Editing a nanobody against an SDR family oxidoreductase

The target is an SDR family NAD(P)-dependent oxidoreductase from the Terrabacteria group, possibly a single domain of it: MEDEWEVWAIGRHAERFAPGVQWAHTVRDVADEAQMAQAAQSLATHLQTLGDRQVDALVYAVGDITAQKVTEMPLEVWRRILDANLTGAYVATRAFSPLFSPEPHLFYIGAISEKLILPGLSAYATAKAGLEVFAQALAKEQPRWKITVVRPGAVATRFWERVPFRMPPKALQPEDVALRVLEAYYNEQKGALDIIPE

The starting nanobody, numbered sequentially along its chain, is: QVQLQESGGGLVQPGGSLRLSCTASESTFRIVFMGWYRQISGKERELVARILWRTGSTDYSDSVKGRFTITRDNTKNTVYLQMNSLKRGDTAVYYCNALILIDFNVQDIWGQGTQVTVSS

Modelled complex:
Amino acid sequence: MEDEWEVWAIGRHAERFAPGVQWAHTVRDVADEAQMAQAAQSLATHLQTLGDRQVDALVYAVGDITAQKVTEMPLEVWRRILDANLTGAYVATRAFSPLFSPEPHLFYIGAISEKLILPGLSAYATAKAGLEVFAQALAKEQPRWKITVVRPGAVATRFWERVPFRMPPKALQPEDVALRVLEAYYNEQKGALDIIPE
Amino acid sequence: QVQLQESGGGLVQPGGSLRLSCTASESTFRIVFMGWYRQISGKERELVARILWRTGSTDYSDSVKGRFTITRDNTKNTVYLQMNSLKRGDTAVYYCNALILIDFNVQDIWGQGTQVTVSS
């Protein structure tokens, strides 16, 4: 059977998405409820053209980071980090939930938050730990939903350009994380999914 | 581009055995899983067995549990289906299936199909 994946993407730079993406929408602030509602309505319209298709999986992979000590970090930076890594997950879930199939699989890309308790990372670590708690509470609200918090180790992304740390030599590639998400989807694996470099 | 090479079907008596094999043609992709579906005449394709490539974890339909065994050879991108205690109801075209990841492009790949006939 042709269980072909259709990928629909949202991000700050919709023009940079990979060629296999069939629908894209630009959102500048994932914590902006109005922008996310507009994106959800646009997707709803698109799904109607496909015969009222539903969303079988959501992957929330938005993140943001600035390394600054608590005594030096402006409140606006603190809020921006929490918004990208935590608030946006709530906003996206709420905005897109009317489009979900009855037993959707939600993937929240977190981090191994207990290993991020480091100088300068208070906002980031707090948000990623909060994402884990948010996901657990949501799973209790929606027992038919499959909910996975993906906790990768270091990933080879532009993250390292924004922190005073060096990327480890064994960093994961983004494709490694994608593979594990696909595996978890087909296995219906719920809960924490820790991804450590081999 | 990626193609699946199937082999091993044929005619067998009830209670007999067959082994199917399926090989993916290239090695520049990541395999999520490989396995088989079958199509019994007049019916839709149904899952028979699937193996998760990284871990070797398996999933079988209830109709074949205990009789069929799926295994893999990671070095050859090959999956095998050992079919024992075959019944007339197992007569079908068996299609190899693979889900692969190239960069972020997910591809669902199907073989051409292999006839398995169980008859006296």

No experiment stands behind these structures or binding outcomes; all are predictions.

1. Q: Are L to Y at position 52 and R to K at position 54, both in the binder's CDR2, an upgrade? A: No, a predicted downgrade. Neither design settles into a reliable pose, so contacts cannot explain the loss. The starting design remains the incumbent.

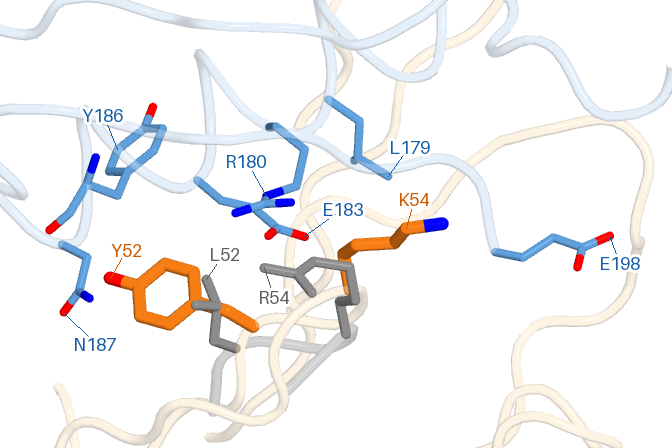
L to Y at 52 and R to K at 54 near target R180, E183, Y186 and N187, with old side chains gray, new ones orange and target residues blue. Dashes in these pictures mark polar contacts in a single prediction; the text follows the consensus of the predictions, so the two can differ.

2. Q: With S to N at position 57, in CDR2, does the variant bind less or more avidly than the incumbent? A: About equally avidly, by prediction. An amide replaces a hydroxyl, but the pose stays uncertain and the edit is set aside.

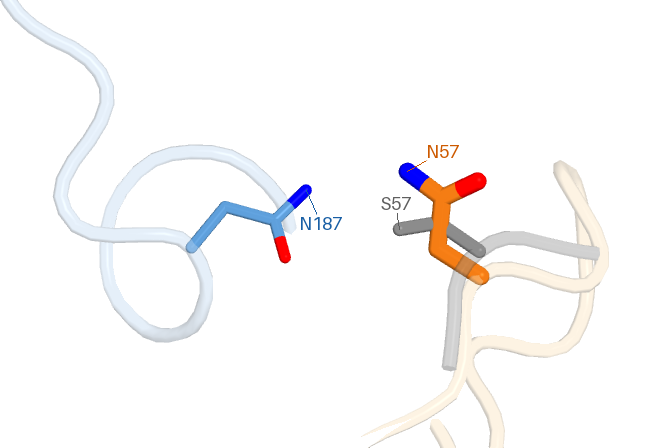
S to N at 57, with target N187.

3. Q: Would F to W at position 33, in CDR1, make binding weaker or stronger? A: Weaker, the prediction says. The ring is bulkier, but without a trustworthy pose we cannot tell whether size is the cause. F33 stays.

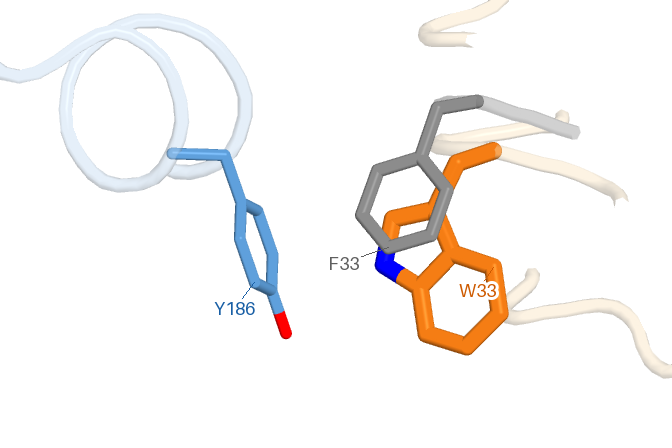
F to W at 33, with target Y186.

4. Q: Is binding worse or better with R to Y at position 54, in CDR2, and L to F at position 99, in CDR3? A: Neither; predicted binding is about unchanged. The added aromatic rings bring no dependable pose, and neither is kept.

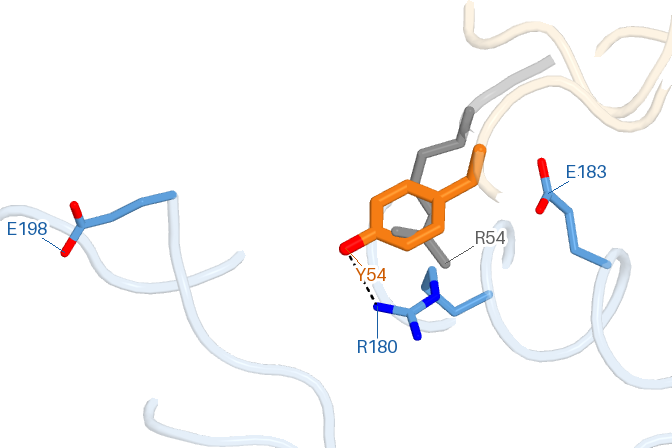
R to Y at 54, with target R180, E183 and E198.

5. Q: Does V to Y at position 32, in CDR1, make this binder stickier? A: No, it is predicted to be less sticky. The binder's placement is still unresolved, leaving no contacts to explain why. V32 stays.

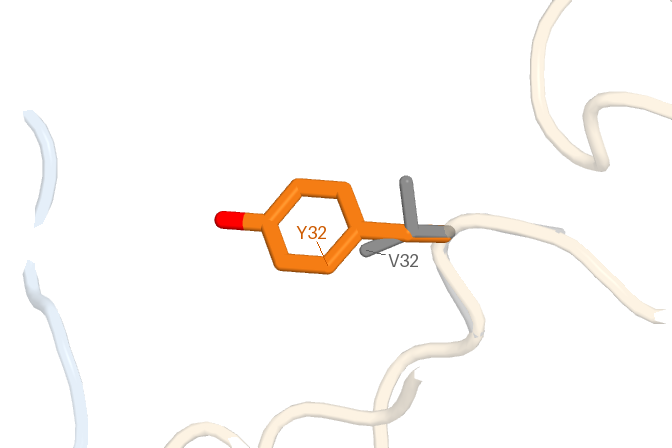
V to Y at 32, with the old binder laid onto the new pose and no target residue close enough to draw.

6. Q: Is D to N at position 108, in CDR3, an upgrade? A: Yes, a predicted upgrade. A credible pose now appears, with the binder's N108 hydrogen-bonding to the backbone of target D3. This end of the target is acidic, running E2, D3, E4, so a neutral amide plausibly removes repulsion while supplying a hydrogen-bond donor. This variant becomes the incumbent.

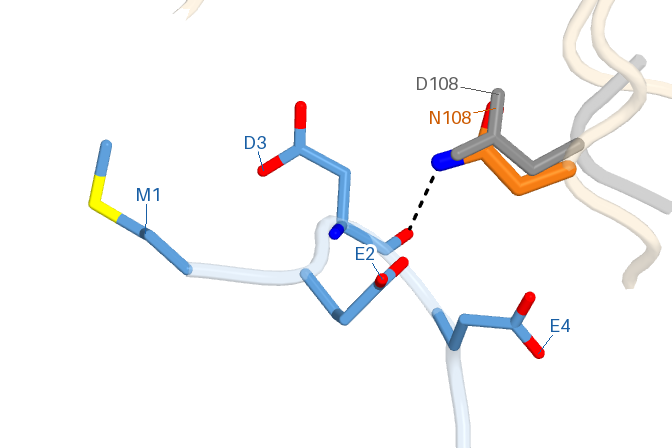
D to N at 108, with target M1, E2, D3 and E4.

7. Q: With R to H at position 30, in CDR1, and V to I at position 106, in CDR3, is binding less or more avid? A: More avid, as modelled. The binder's R30 lay against target E175 and formed a salt bridge with D176; H30 rests on target L179 instead. I106, like the valine before it, sits against target W5 and L182, and its extra carbon may fill that hydrophobic patch better. The binder's D103 and F104 gain backbone hydrogen bonds to target E175, while its V32 leaves target L179. We cannot divide the credit, and both edits carry forward.

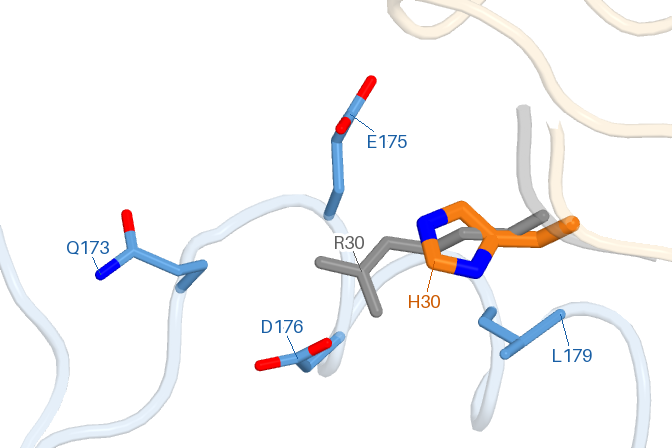
R to H at 30, with target E175, D176 and L179.

8. Q: Would S to N at position 57, together with F to M at position 104 in CDR3, make binding weaker or stronger? A: Stronger, the prediction says. The binder's S57 only grazed target N187, whereas the longer N57 hydrogen-bonds to it. M104 keeps the phenylalanine's packing against target P174, E175 and A178, and its backbone bond to E175. The binder's R50 now meets target Y186, although its L101 leaves target L182 and its D103 loses the backbone bond to target E175.

N57 alone made no difference in variant 2, so it may need an established pose, or the methionine may supply the gain. Both edits join the incumbent.

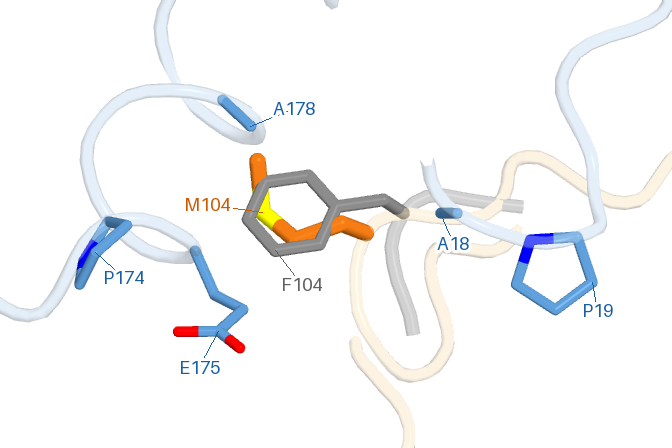
F to M at 104, with target P174, E175 and A178.

9. Q: Is binding worse or better with L to V at position 52? A: Far worse, by prediction. The binder's L52 packed against target N187, but the shorter, branched valine contacts E183 instead. The binder's R50 loses its salt bridge with target D3 and its packing on Y186, and its N57 loses the bond to target N187. A new contact between binder H30 and target E175 does not compensate. Leucine's shape probably helps seat the surrounding loop, and it stays.

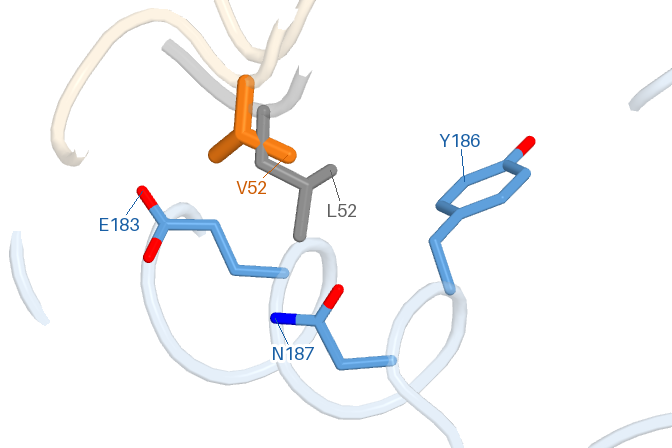
L to V at 52, with target E183, Y186 and N187.

10. Q: Does L to V at position 52, combined with D to N at position 103 in CDR3, make the binder stickier? A: No, less sticky in the prediction. Valine again trades target N187 for E183, and the binder's R50 and N57 lose the same contacts. The binder's D103 sat near the like-charged target E175, while neutral N103 just brushes target A18. The drop is smaller than with valine alone, suggesting that removing this charge helps. The incumbent stands.

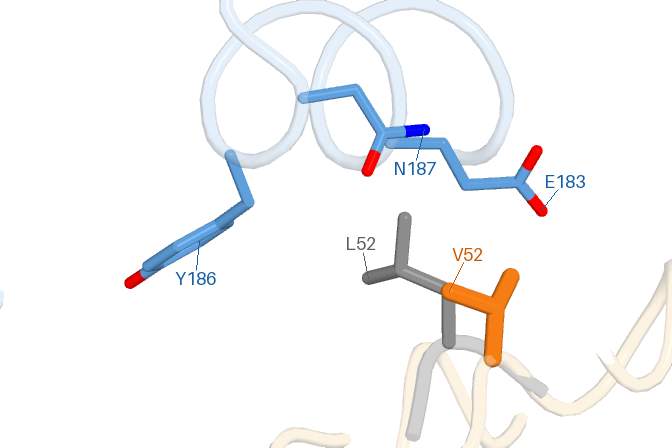
L to V at 52, with target E183, Y186 and N187.

11. Q: Are D to Q at position 103 and I to K at position 106 an upgrade? A: No, a large predicted downgrade. The binder no longer has a reliable pose. Glutamine removes the negative charge near target E175, but lysine puts a positive one where isoleucine lay against target W5 and L182. Burying that charge is the likelier culprit, although neither edit is tested alone. Both are discarded.

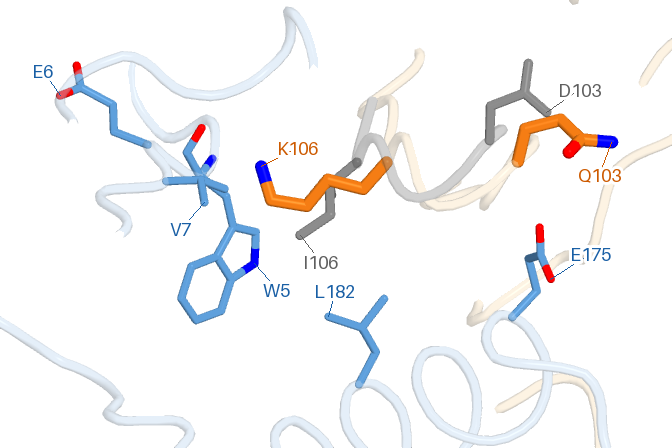
D to Q at 103 and I to K at 106, with target W5, E175 and L182.

12. Q: With H to R at position 30, F to L at position 33 and R to S at position 54, is binding less or more avid? A: Less avid, as computed. The binder's R30 gives up target L179 and regains E175 and the D176 salt bridge. L33 still touches target Y186, but without an aromatic ring. The binder's R54, though near the like-charged target R180, packed against R180 and E183 and formed a salt bridge with E183; serine keeps only a hydrogen bond to E183. Any of these changes could contribute, and none is kept.

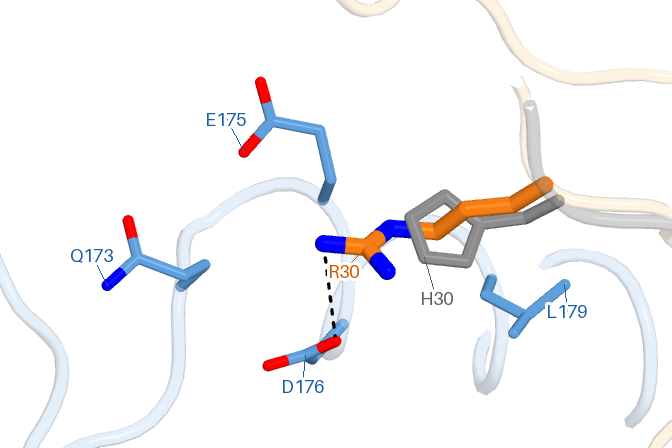
H to R at 30, with target E175, D176 and L179.

13. Q: Would F to H at position 33 make binding weaker or stronger? A: Probably neither; the predictions are roughly equal. Histidine packs against target Y186 as phenylalanine does, so a ring of similar size seems sufficient. The binder's Y37 loses a hydrogen bond and its R50 a salt bridge, both to target D3, with no evident net cost. The incumbent keeps F33.

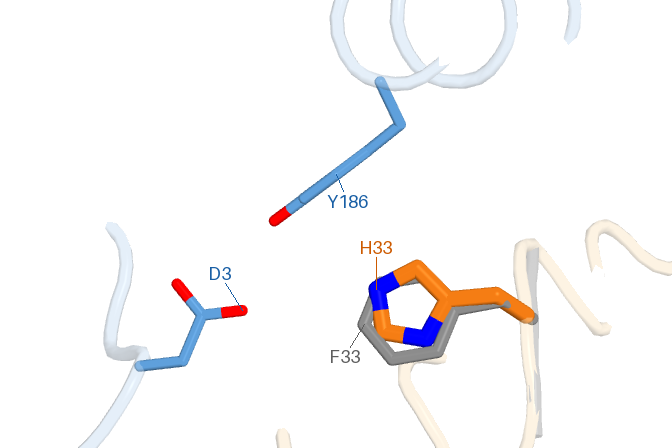
F to H at 33, with target D3 and Y186.

14. Q: Is binding worse or better with F to Y at position 29, in CDR1, plus I to Q at position 102 and D to N at position 103, in CDR3? A: Better, by prediction. Binder positions 29 and 102 make no lasting target contact before or after. N103 lightly touches target A18 and E175 without aspartate's like charge, and the binder's L101 regains target L182. Relief of repulsion fits the comparison of variants 9 and 10, though the other edits may act indirectly. All three carry forward.

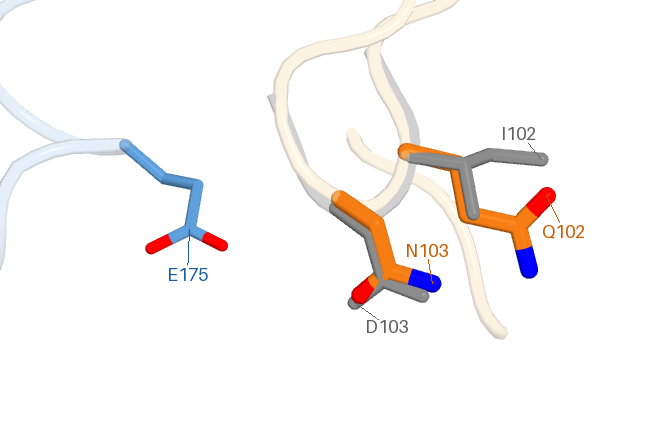
I to Q at 102 and D to N at 103, with target E175.

15. Q: Does T to I at position 55, in CDR2, make this binder stickier? A: Yes, it is predicted to be stickier. The binder's T55 scarcely reached target E183, whereas isoleucine packs against it, probably along the carbon portion of the glutamate side chain. In the binder's framework, Y37 gains contact with target E2, and W110 with target M1. The edit is kept.

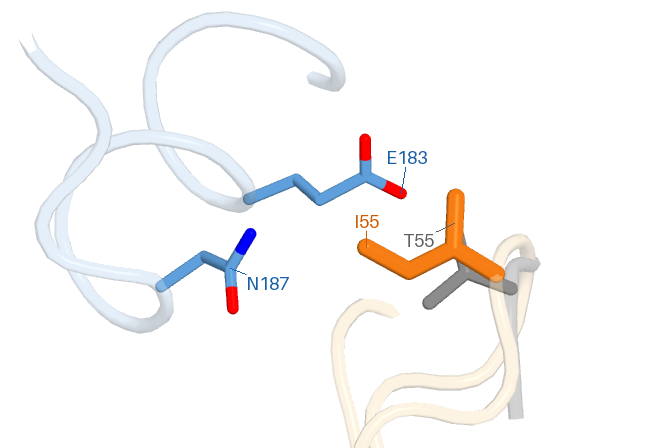
T to I at 55, with target E183 and N187.

Variant 15 is the best design overall, with a confidently modelled interface and far better predicted binding than the start: QVQLQESGGGLVQPGGSLRLSCTASESTYHIVFMGWYRQISGKERELVARILWRIGNTDYSDSVKGRFTITRDNTKNTVYLQMNSLKRGDTAVYYCNALILQNMNIQNIWGQGTQVTVSS

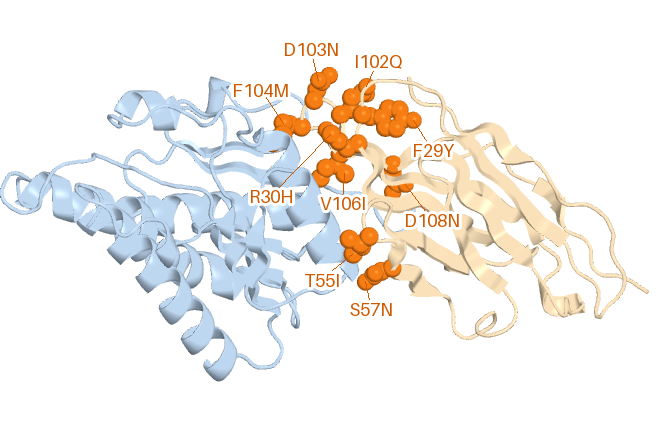
The final complex, with the target pale blue, the binder pale orange and side chains that differ from the start shown as orange spheres.

What does this target want from a binder? The predictions favor hydrophobic cover for its helix from P174 to N187 and for nearby W5. Binder M104 covers target P174, E175 and A178; binder H30 and L101 meet target L179; binder V32 and I106 meet target L182; and binder L99 and I106 lie against target W5. Around target Y186 and N187, they favor a modest ring at binder position 33 and leucine at 52, with asparagine at 57 offering a hydrogen bond. Target E183 takes packing from binder I55 and a salt bridge from binder R54.

Beside the acidic target residues D3 and E175, the predictions favor neutral asparagines at binder positions 108 and 103, with binder Y37 and R50 also engaging D3. They argue against aspartate at 108 or 103, valine at 52 and, less certainly, lysine at 106. Larger aromatics at 32 and 33 also fare worse, though only in designs without a settled pose.